The target is an SH3 domain-containing protein from Streptomyces.

Target sequence: MCTALIFAVSQTAAYAGGPYLWANDSHIGKRLTVCAATLDVRSSYGGTAFAHLTQGETFTVHQNYAEFGSEYVRGFAWGTVNTEGYVQNGWFCF

Starting minibinder sequence: MSEQEIGMQLFRFAIEVIKEYKKKGLSIEENAEEIADVVLSRFDAWAEEGGETNVGEVVSAEQREAYVMSMLEQYIAYEKSKQ

Modelled complex:
């Protein structure tokens, strides 16, 4: 029996708890879907959260602070709140 | 620790190690497996020093490896797209 079981486990892990899409400069202007259960929306880079999005809600990336992608990205949160803010990178759906 | 806290700490170590390899002039793509091993080792040491005993129950070692490899693959693909 085959590497298919290992492959299936890897795919399940990717869907259930990551890996997720990491937003880089190519995602500026794109509306990405939140894949984490919740994603805090913060008032500043790495700052205190004032709101959150839930899985399936979306975030339009406006600003990245490193070429590959910074720890936080700025953009417009769509869903539970509808506002500009900062979210932690690395929790978007592919 | 939450899954998101674990993932973010893995990202922080990944960026640190990538920067170290780039400063040495080493290819990230050619050294991806070694880089991942270093990242995971640093995470394990950091978690142990911090007294975390249940990280594996939140995100297994296999899942953490997949997370780090995915981050590296995304980094490599991004760099290639800029060439």
């Amino acid at each position: 029996m085959c590497t298919a079981l290992i492959f299936a486990v890897s795919q399940t892990a990717a869907y259930a708890g990551g890996p997720y899409l990491w937003a880089n400069d190519s995602h500026i202007g794109k509306r990405l879907t939140v894949c984490a259960a919740t994603l805090d929306v913060r008032s500043s880079y790495g700052g205190t959260a004032f709101a959150h999005l839930t899985q399936g809600e979306t975030f339009t990336v406006h600003q990245n602070y490193a070429e590959f992608g910074s720890e936080y990205v700025r953009g417009f949160a769509w869903g539970t709140v509808n506002t500009e803010g900062y979210v932690q990178n690395g929790w978007f759906c592919f | 620790m939450s899954e998101q806290e674990i993932g973010m700490q893995l990202f922080r170590f990944a960026i640190e190690v990538i920067k170290e390899y780039k400063k040495k002039g080493l290819s990230i793509e050619e050294n991806a497996e070694e880089i991942a091993d270093v990242v995971l080792s640093r995470f394990d040491a950091w978690a142990e020093e911090g007294g975390e005993t249940n990280v594996g129950e939140v995100v297994s070692a296999e899942q953490r490896e997949a997370y780090v490899m995915s981050m590296l693959e995304q980094y490599i693909a991004y760099e290639k797209s800029k060439q």

All structures and binding outcomes described here are computed predictions, not measurements.

## Round 1: Q74F+Y78M

Following Q74F+Y78M, predicted binding to the target is greatly reduced, and the starting design remains the current lead. In that design's helix 3, Q74 hydrogen bonds to the backbone of target Y20 and W22 and rests against L21, F68 and F94. Binder Y78 lies against target N24, E67 and F68 and bonds to the E67 backbone.

The variant cannot be placed reliably on the target. Neither new side chain can reproduce those hydrogen bonds, which may explain the loss, though the two effects cannot be separated.

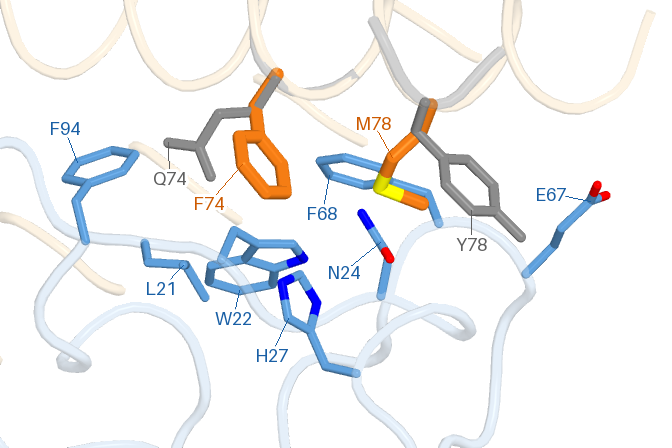
Q74F+Y78M overlaid on the earlier pose near target W22, N24, E67 and F68, with old side chains in gray, new ones in orange and target residues in blue. In every panel, a dashed line is a polar contact in that particular model; the text goes by what most predictions agree on, which may be fewer bonds.

## Round 2: G7Q+I76V

G7Q+I76V is predicted to be favorable for binding, and both mutations enter the current lead. In helix 1, G7 only grazes target W91, whereas Q7 packs against W22 and W91 and hydrogen bonds to the G90 backbone. Binder position 76 makes no lasting target contact in either form, so glutamine is the likelier source of the gain. Its contacts seem to outweigh two losses: binder E3 leaves target G17, and binder Q4 gives up its bond to the target T38 backbone.

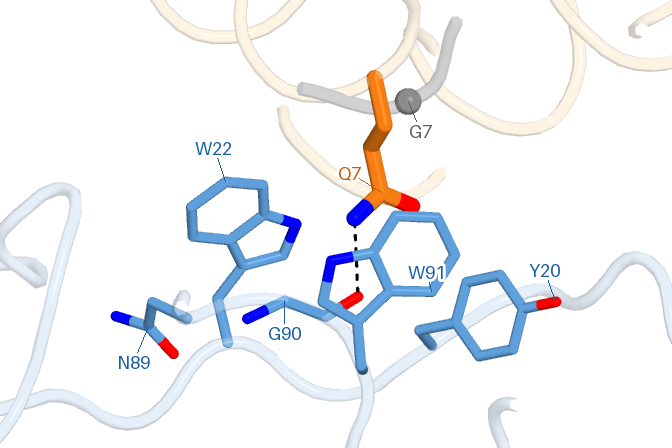
G7Q beside target W22, G90 and W91.

## Round 3: Q4V+Q7E+E73N

After Q4V+Q7E+E73N, the binder is expected to bind more loosely than the current lead, which is retained. Binder V4 keeps the contact with target W91, and N73 loses only a marginal one with target F7. Binder E7 trades target W22 for Y20 and loses the G90 bond. Glutamate lacks glutamine's amide hydrogen bond donor, a plausible cause that this combination does not isolate.

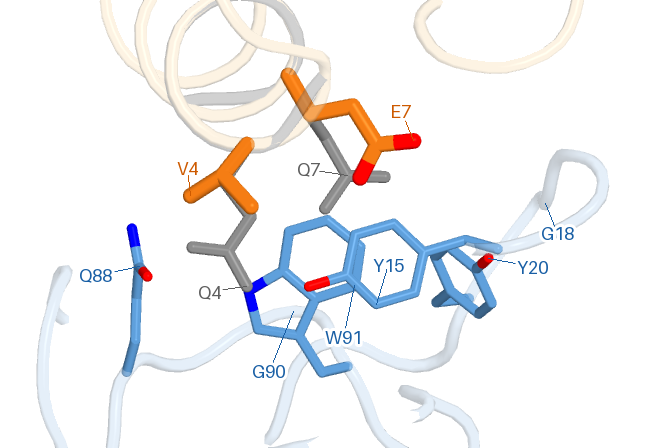
Q7E and Q4V near target Y20, G90 and W91, with the old binder overlaid on the new pose.

## Round 4: F11R

Compared with the current lead, the binder carrying F11R shows a large loss of predicted affinity and is set aside. F11, in helix 1, sits against the aromatic rings of target W22 and F68. No dependable binding arrangement emerges for the variant, but a charged side chain is probably a poor match for this nonpolar patch.

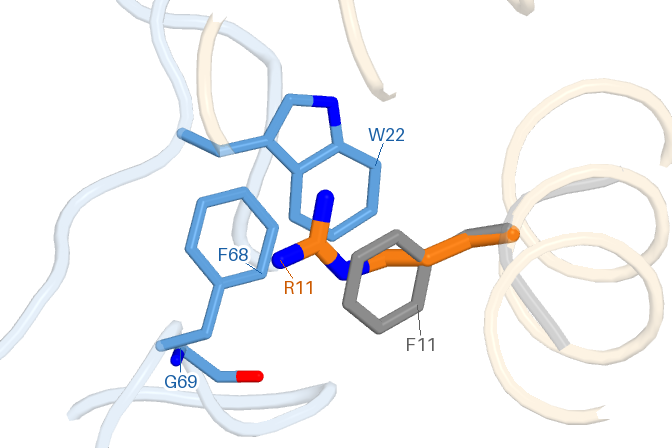
F11R overlaid on the earlier pose beside target W22, F68 and G69.

## Round 5: F11M+Y78I

The computed outcome for F11M+Y78I is a large loss against the current lead, so neither mutation is kept. The pair removes two rings that both touch target F68, along with the hydrogen bonds from binder Y78 to target E67. The variant's placement is too uncertain to assign new contacts. Since both replacements are hydrophobic, nonpolar character alone seems insufficient at one or both positions.

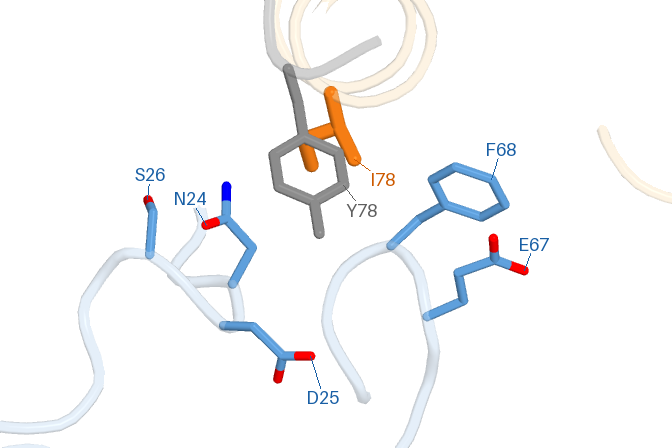
Y78I with target N24, E67 and F68.

## Round 6: M8Q+Y78F

M8Q+Y78F appears to have little effect on modelled binding, and the current lead stands. Binder M8 touches target W22, E71 and Q88, while Q8 contacts only Q88 but adds a hydrogen bond to it. Binder F78 loses the bonds to target E67, yet stays against N24, E67 and F68 and also reaches D25. This suggests that the ring at 78 matters more than its hydroxyl, although the two mutations could offset each other.

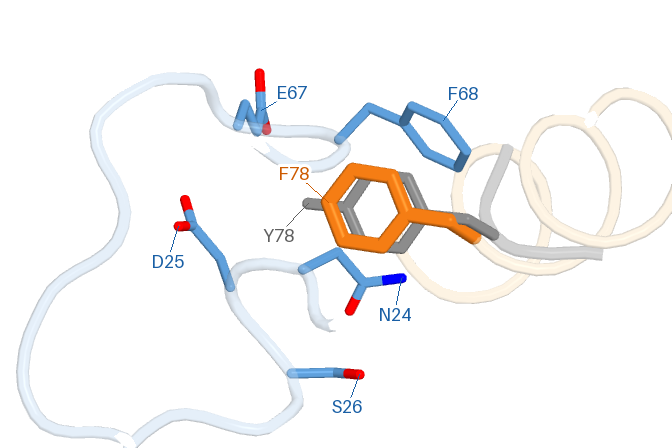
Y78F with target N24, D25, E67 and F68.

## Round 7: Q7G+Y67F

Following Q7G+Y67F, predicted binding is reduced, and the pair is dropped. Returning to glycine removes the packing against target W22 and the bond to G90, leaving only faint contact with W91. In helix 3, F67 lacks the tyrosine hydroxyl and loses the hydrogen bond to the target G17 backbone. Binder Q4 regains its bond to target T38, apparently too little compensation.

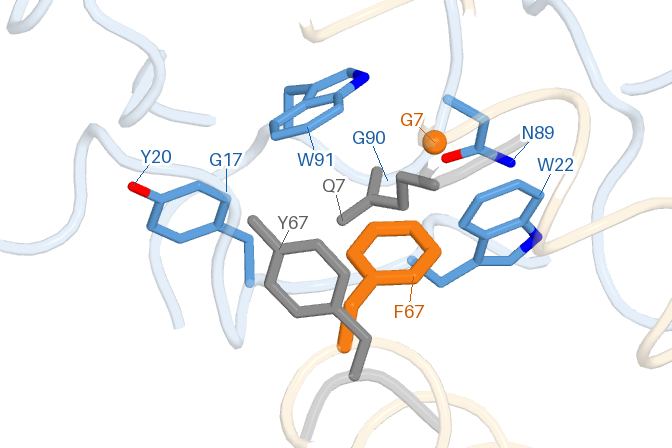
Y67F and Q7G near target G17, W22, G90 and W91.

## Round 8: Y67R

Y67R is predicted to be highly favorable for binding and joins the current lead. Like tyrosine, binder R67 hydrogen bonds to the target G17 backbone, but it packs against Y20 instead of G17. The gain belongs to this single mutation. A likely reason is that arginine's long, flexible side chain can donate to the backbone while also lying against an aromatic ring.

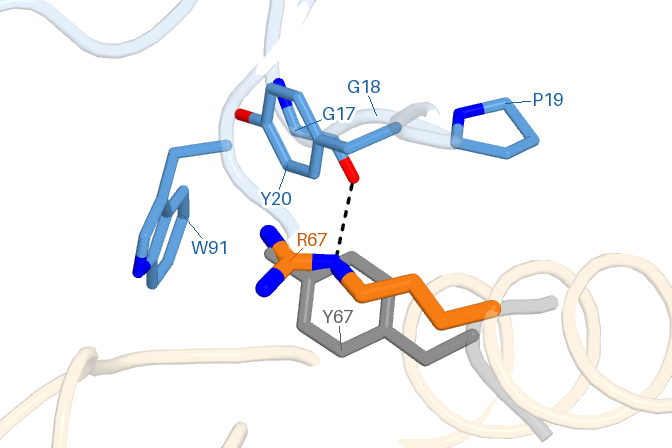
Y67R beside target G17, P19 and Y20.

## Round 9: Q4Y+Q7I+Y78G

After Q4Y+Q7I+Y78G, the binder is expected to bind far more loosely, leaving the current lead unchanged. In the lead, Q4 touches target W91 and bonds through its backbone to Q88, while Q7 and Y78 each combine packing with a bond to the target backbone. The variant has no trustworthy bound position. Losing the amide at 7 and the whole side chain at 78 could each be costly, and the bulkier Y4 may contribute.

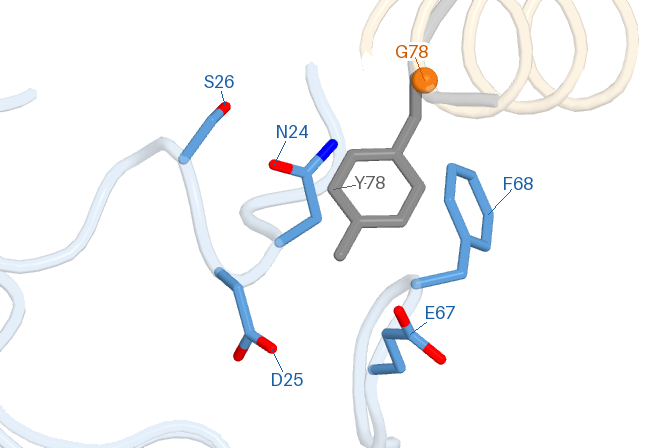
Y78G overlaid on the earlier pose near target N24, E67 and F68.

## Round 10: I18L+Q63E+R67H

Relative to the current lead, the binder carrying I18L+Q63E+R67H shows a steep drop in computed affinity and is not retained. Binder position 18 has no persistent target contact, and position 63 shifts from brushing target A16 and G17 to packing against Y15. Binder H67 touches target G18 and Y20 but loses the G17 bond, perhaps because histidine is too short. The backbone bond from binder Q4 to target Q88 also disappears, so the cost may be distributed.

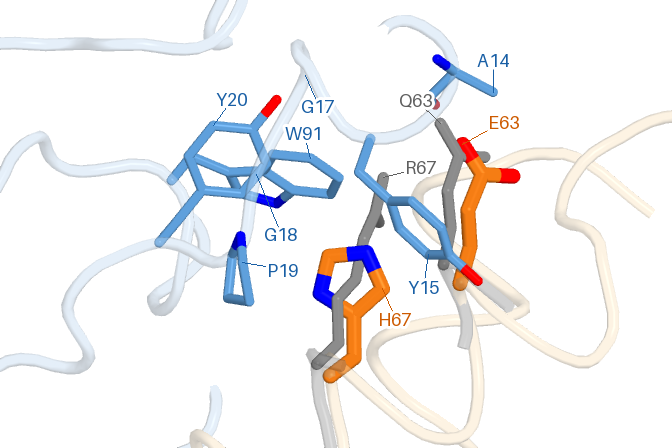
R67H and Q63E near target Y15, G17, G18 and Y20.

## Round 11: Q4N+I15M+A32L

The predicted outcome for Q4N+I15M+A32L is a gain over the current lead, and all three mutations carry forward. Binder N4 keeps the backbone bond to target Q88 and now packs against that residue instead of W91. Binder M15 touches target F68, as isoleucine does, and position 32 in helix 2 has no stable target contact. A better fit at 4 or 15 is possible, but the contacts do not clearly explain the gain.

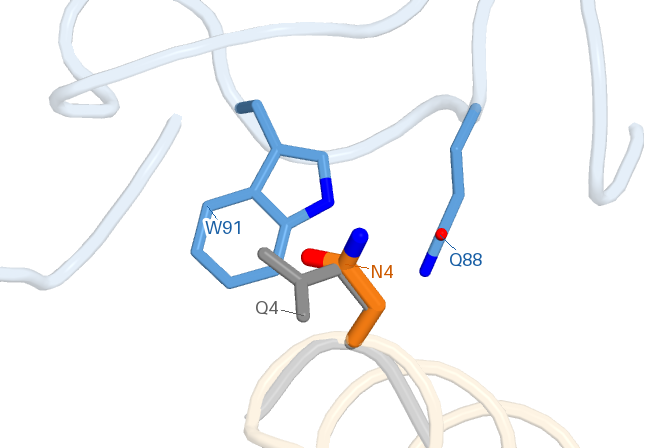
Q4N beside target Q88 and W91.

## Round 12: Q7Y+M15I+T53K

Q7Y+M15I+T53K appears to impair modelled binding severely, so the current lead holds. Binder Y7 still touches target W91 but loses W22 and the G90 bond, and binder R67 loses its bond to target G17. Binder I15 maintains contact with target F68, while loop position 53 does not engage the target. The tyrosine is the main suspect, as its rigid ring may not fit where glutamine does.

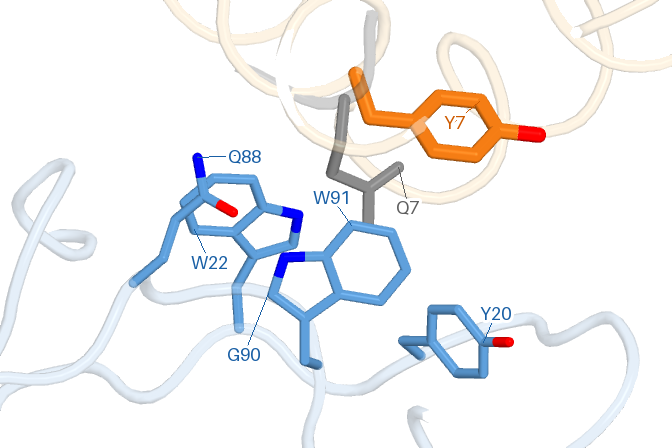
Q7Y with target W22, G90 and W91.

## Round 13: Q63Y

Following Q63Y, predicted binding is essentially unaltered, and the current lead keeps Q63. This helix 3 glutamine hydrogen bonds to the target A16 backbone, whereas tyrosine packs against A16. Either the two interactions are of similar value or the position contributes little.

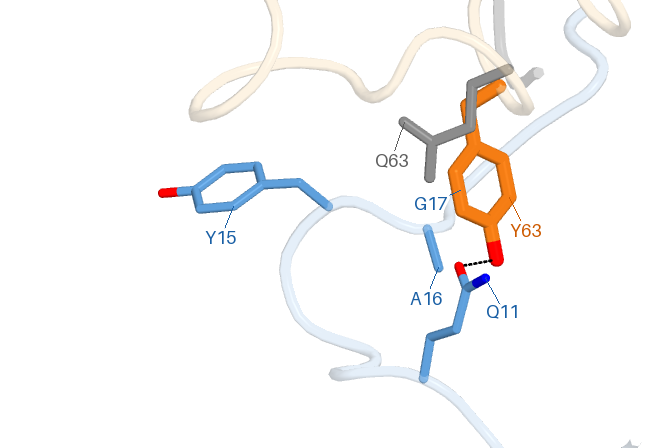
Q63Y near target Y15, A16 and G17.

## Round 14: M8L

M8L is computed to be about neutral for binding and is not adopted. Leucine preserves methionine's contacts with target E71 and Y72 but loses Q88, while binder R67 picks up target W91. Together with round 6, this suggests that position 8 tolerates several medium-sized side chains.

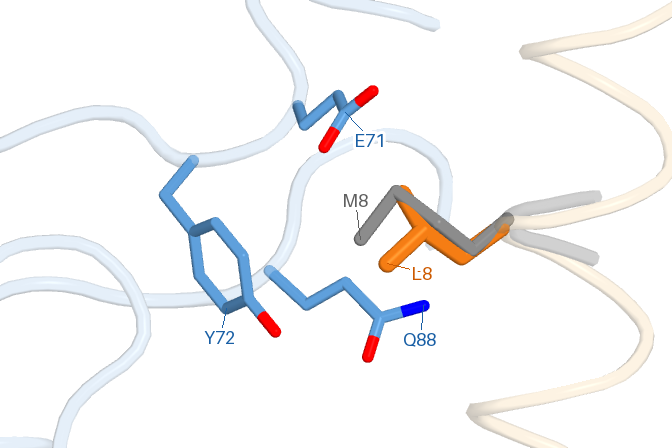
M8L beside target E71, Y72 and Q88.

## Round 15: F11R+R67H+V76I

After F11R+R67H+V76I, the binder is predicted to bind much more loosely, and the current lead stays. Binder R11 still lies against target W22 and F68 and adds bonds to the F68 and G69 backbone, which may not repay the cost of placing a charge among rings. Binder H67 loses both the bond to target G17 and the packing against Y20, and binder Y78 loses its bond to the target E67 backbone. Position 76 again makes no lasting contact. Rounds 4 and 10 make F11R and R67H the probable causes.

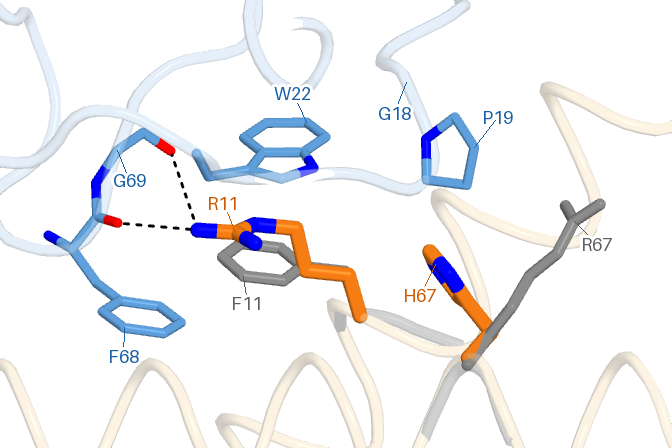
F11R and R67H near target G18, P19, W22 and F68, with the old binder overlaid on the new pose.

## Round 16: E3D+R12W

Compared with the current lead, the binder carrying E3D+R12W shows a large loss of expected affinity, and neither mutation is kept. In the lead, E3 touches target W91 and R12 forms a salt bridge with target E71. The variant's binding geometry is unresolved. Tryptophan cannot supply that charge pairing, a likely cause, although shortening E3 may also matter.

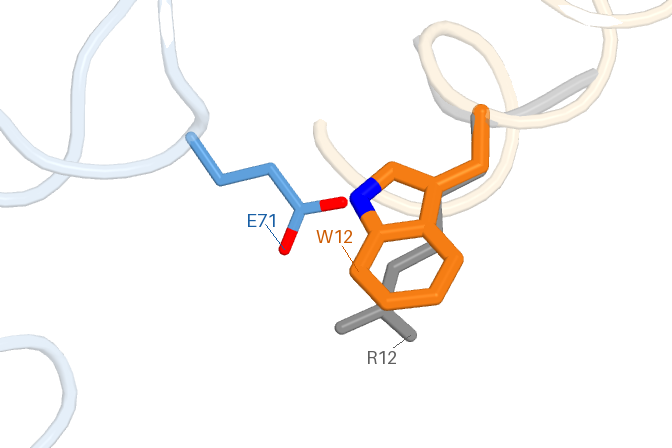
R12W overlaid on the earlier pose beside target E71.

## The best design and what the predictions favor

The best design is the lead from round 11, which carries Q4N+G7Q+I15M+A32L+Y67R+I76V. It is predicted to bind far better than the starting design, and its interface is modelled with confidence.

Final sequence: MSENEIQMQLFRFAMEVIKEYKKKGLSIEENLEEIADVVLSRFDAWAEEGGETNVGEVVSAEQREARVMSMLEQYVAYEKSKQ

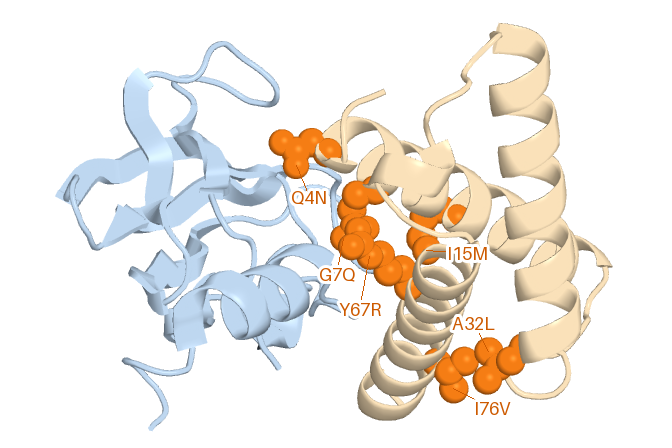
The final complex, with the target in pale blue, the binder in pale orange and side chains that differ from the start as orange spheres.

The predictions favor a binder whose helices 1 and 3 cover the target's aromatic loop residues Y20, W22, F68 and W91 while hydrogen bonding to nearby backbone. Arginine at binder position 67 is the best-supported example, reaching target G17 and Y20. Glutamine at 7 plays a similar part at target W22, G90 and W91, as does glutamine at 74 along target Y20 to W22, though neither is varied alone.

They also favor phenylalanine at binder position 11, an aromatic ring at 78 and, less certainly, arginine at 12 opposite target E71. Binder N4, M15 and L32 are supported only as a group, while positions 8 and 63 offer room for variation.

The clearest change to avoid is arginine at 11. On the evidence of combined mutations, the predictions also disfavor histidine at 67, nonaromatic residues at 78, tryptophan at 12, and replacing the glutamines at 7 or 74 with side chains that give up their bonds to the target backbone.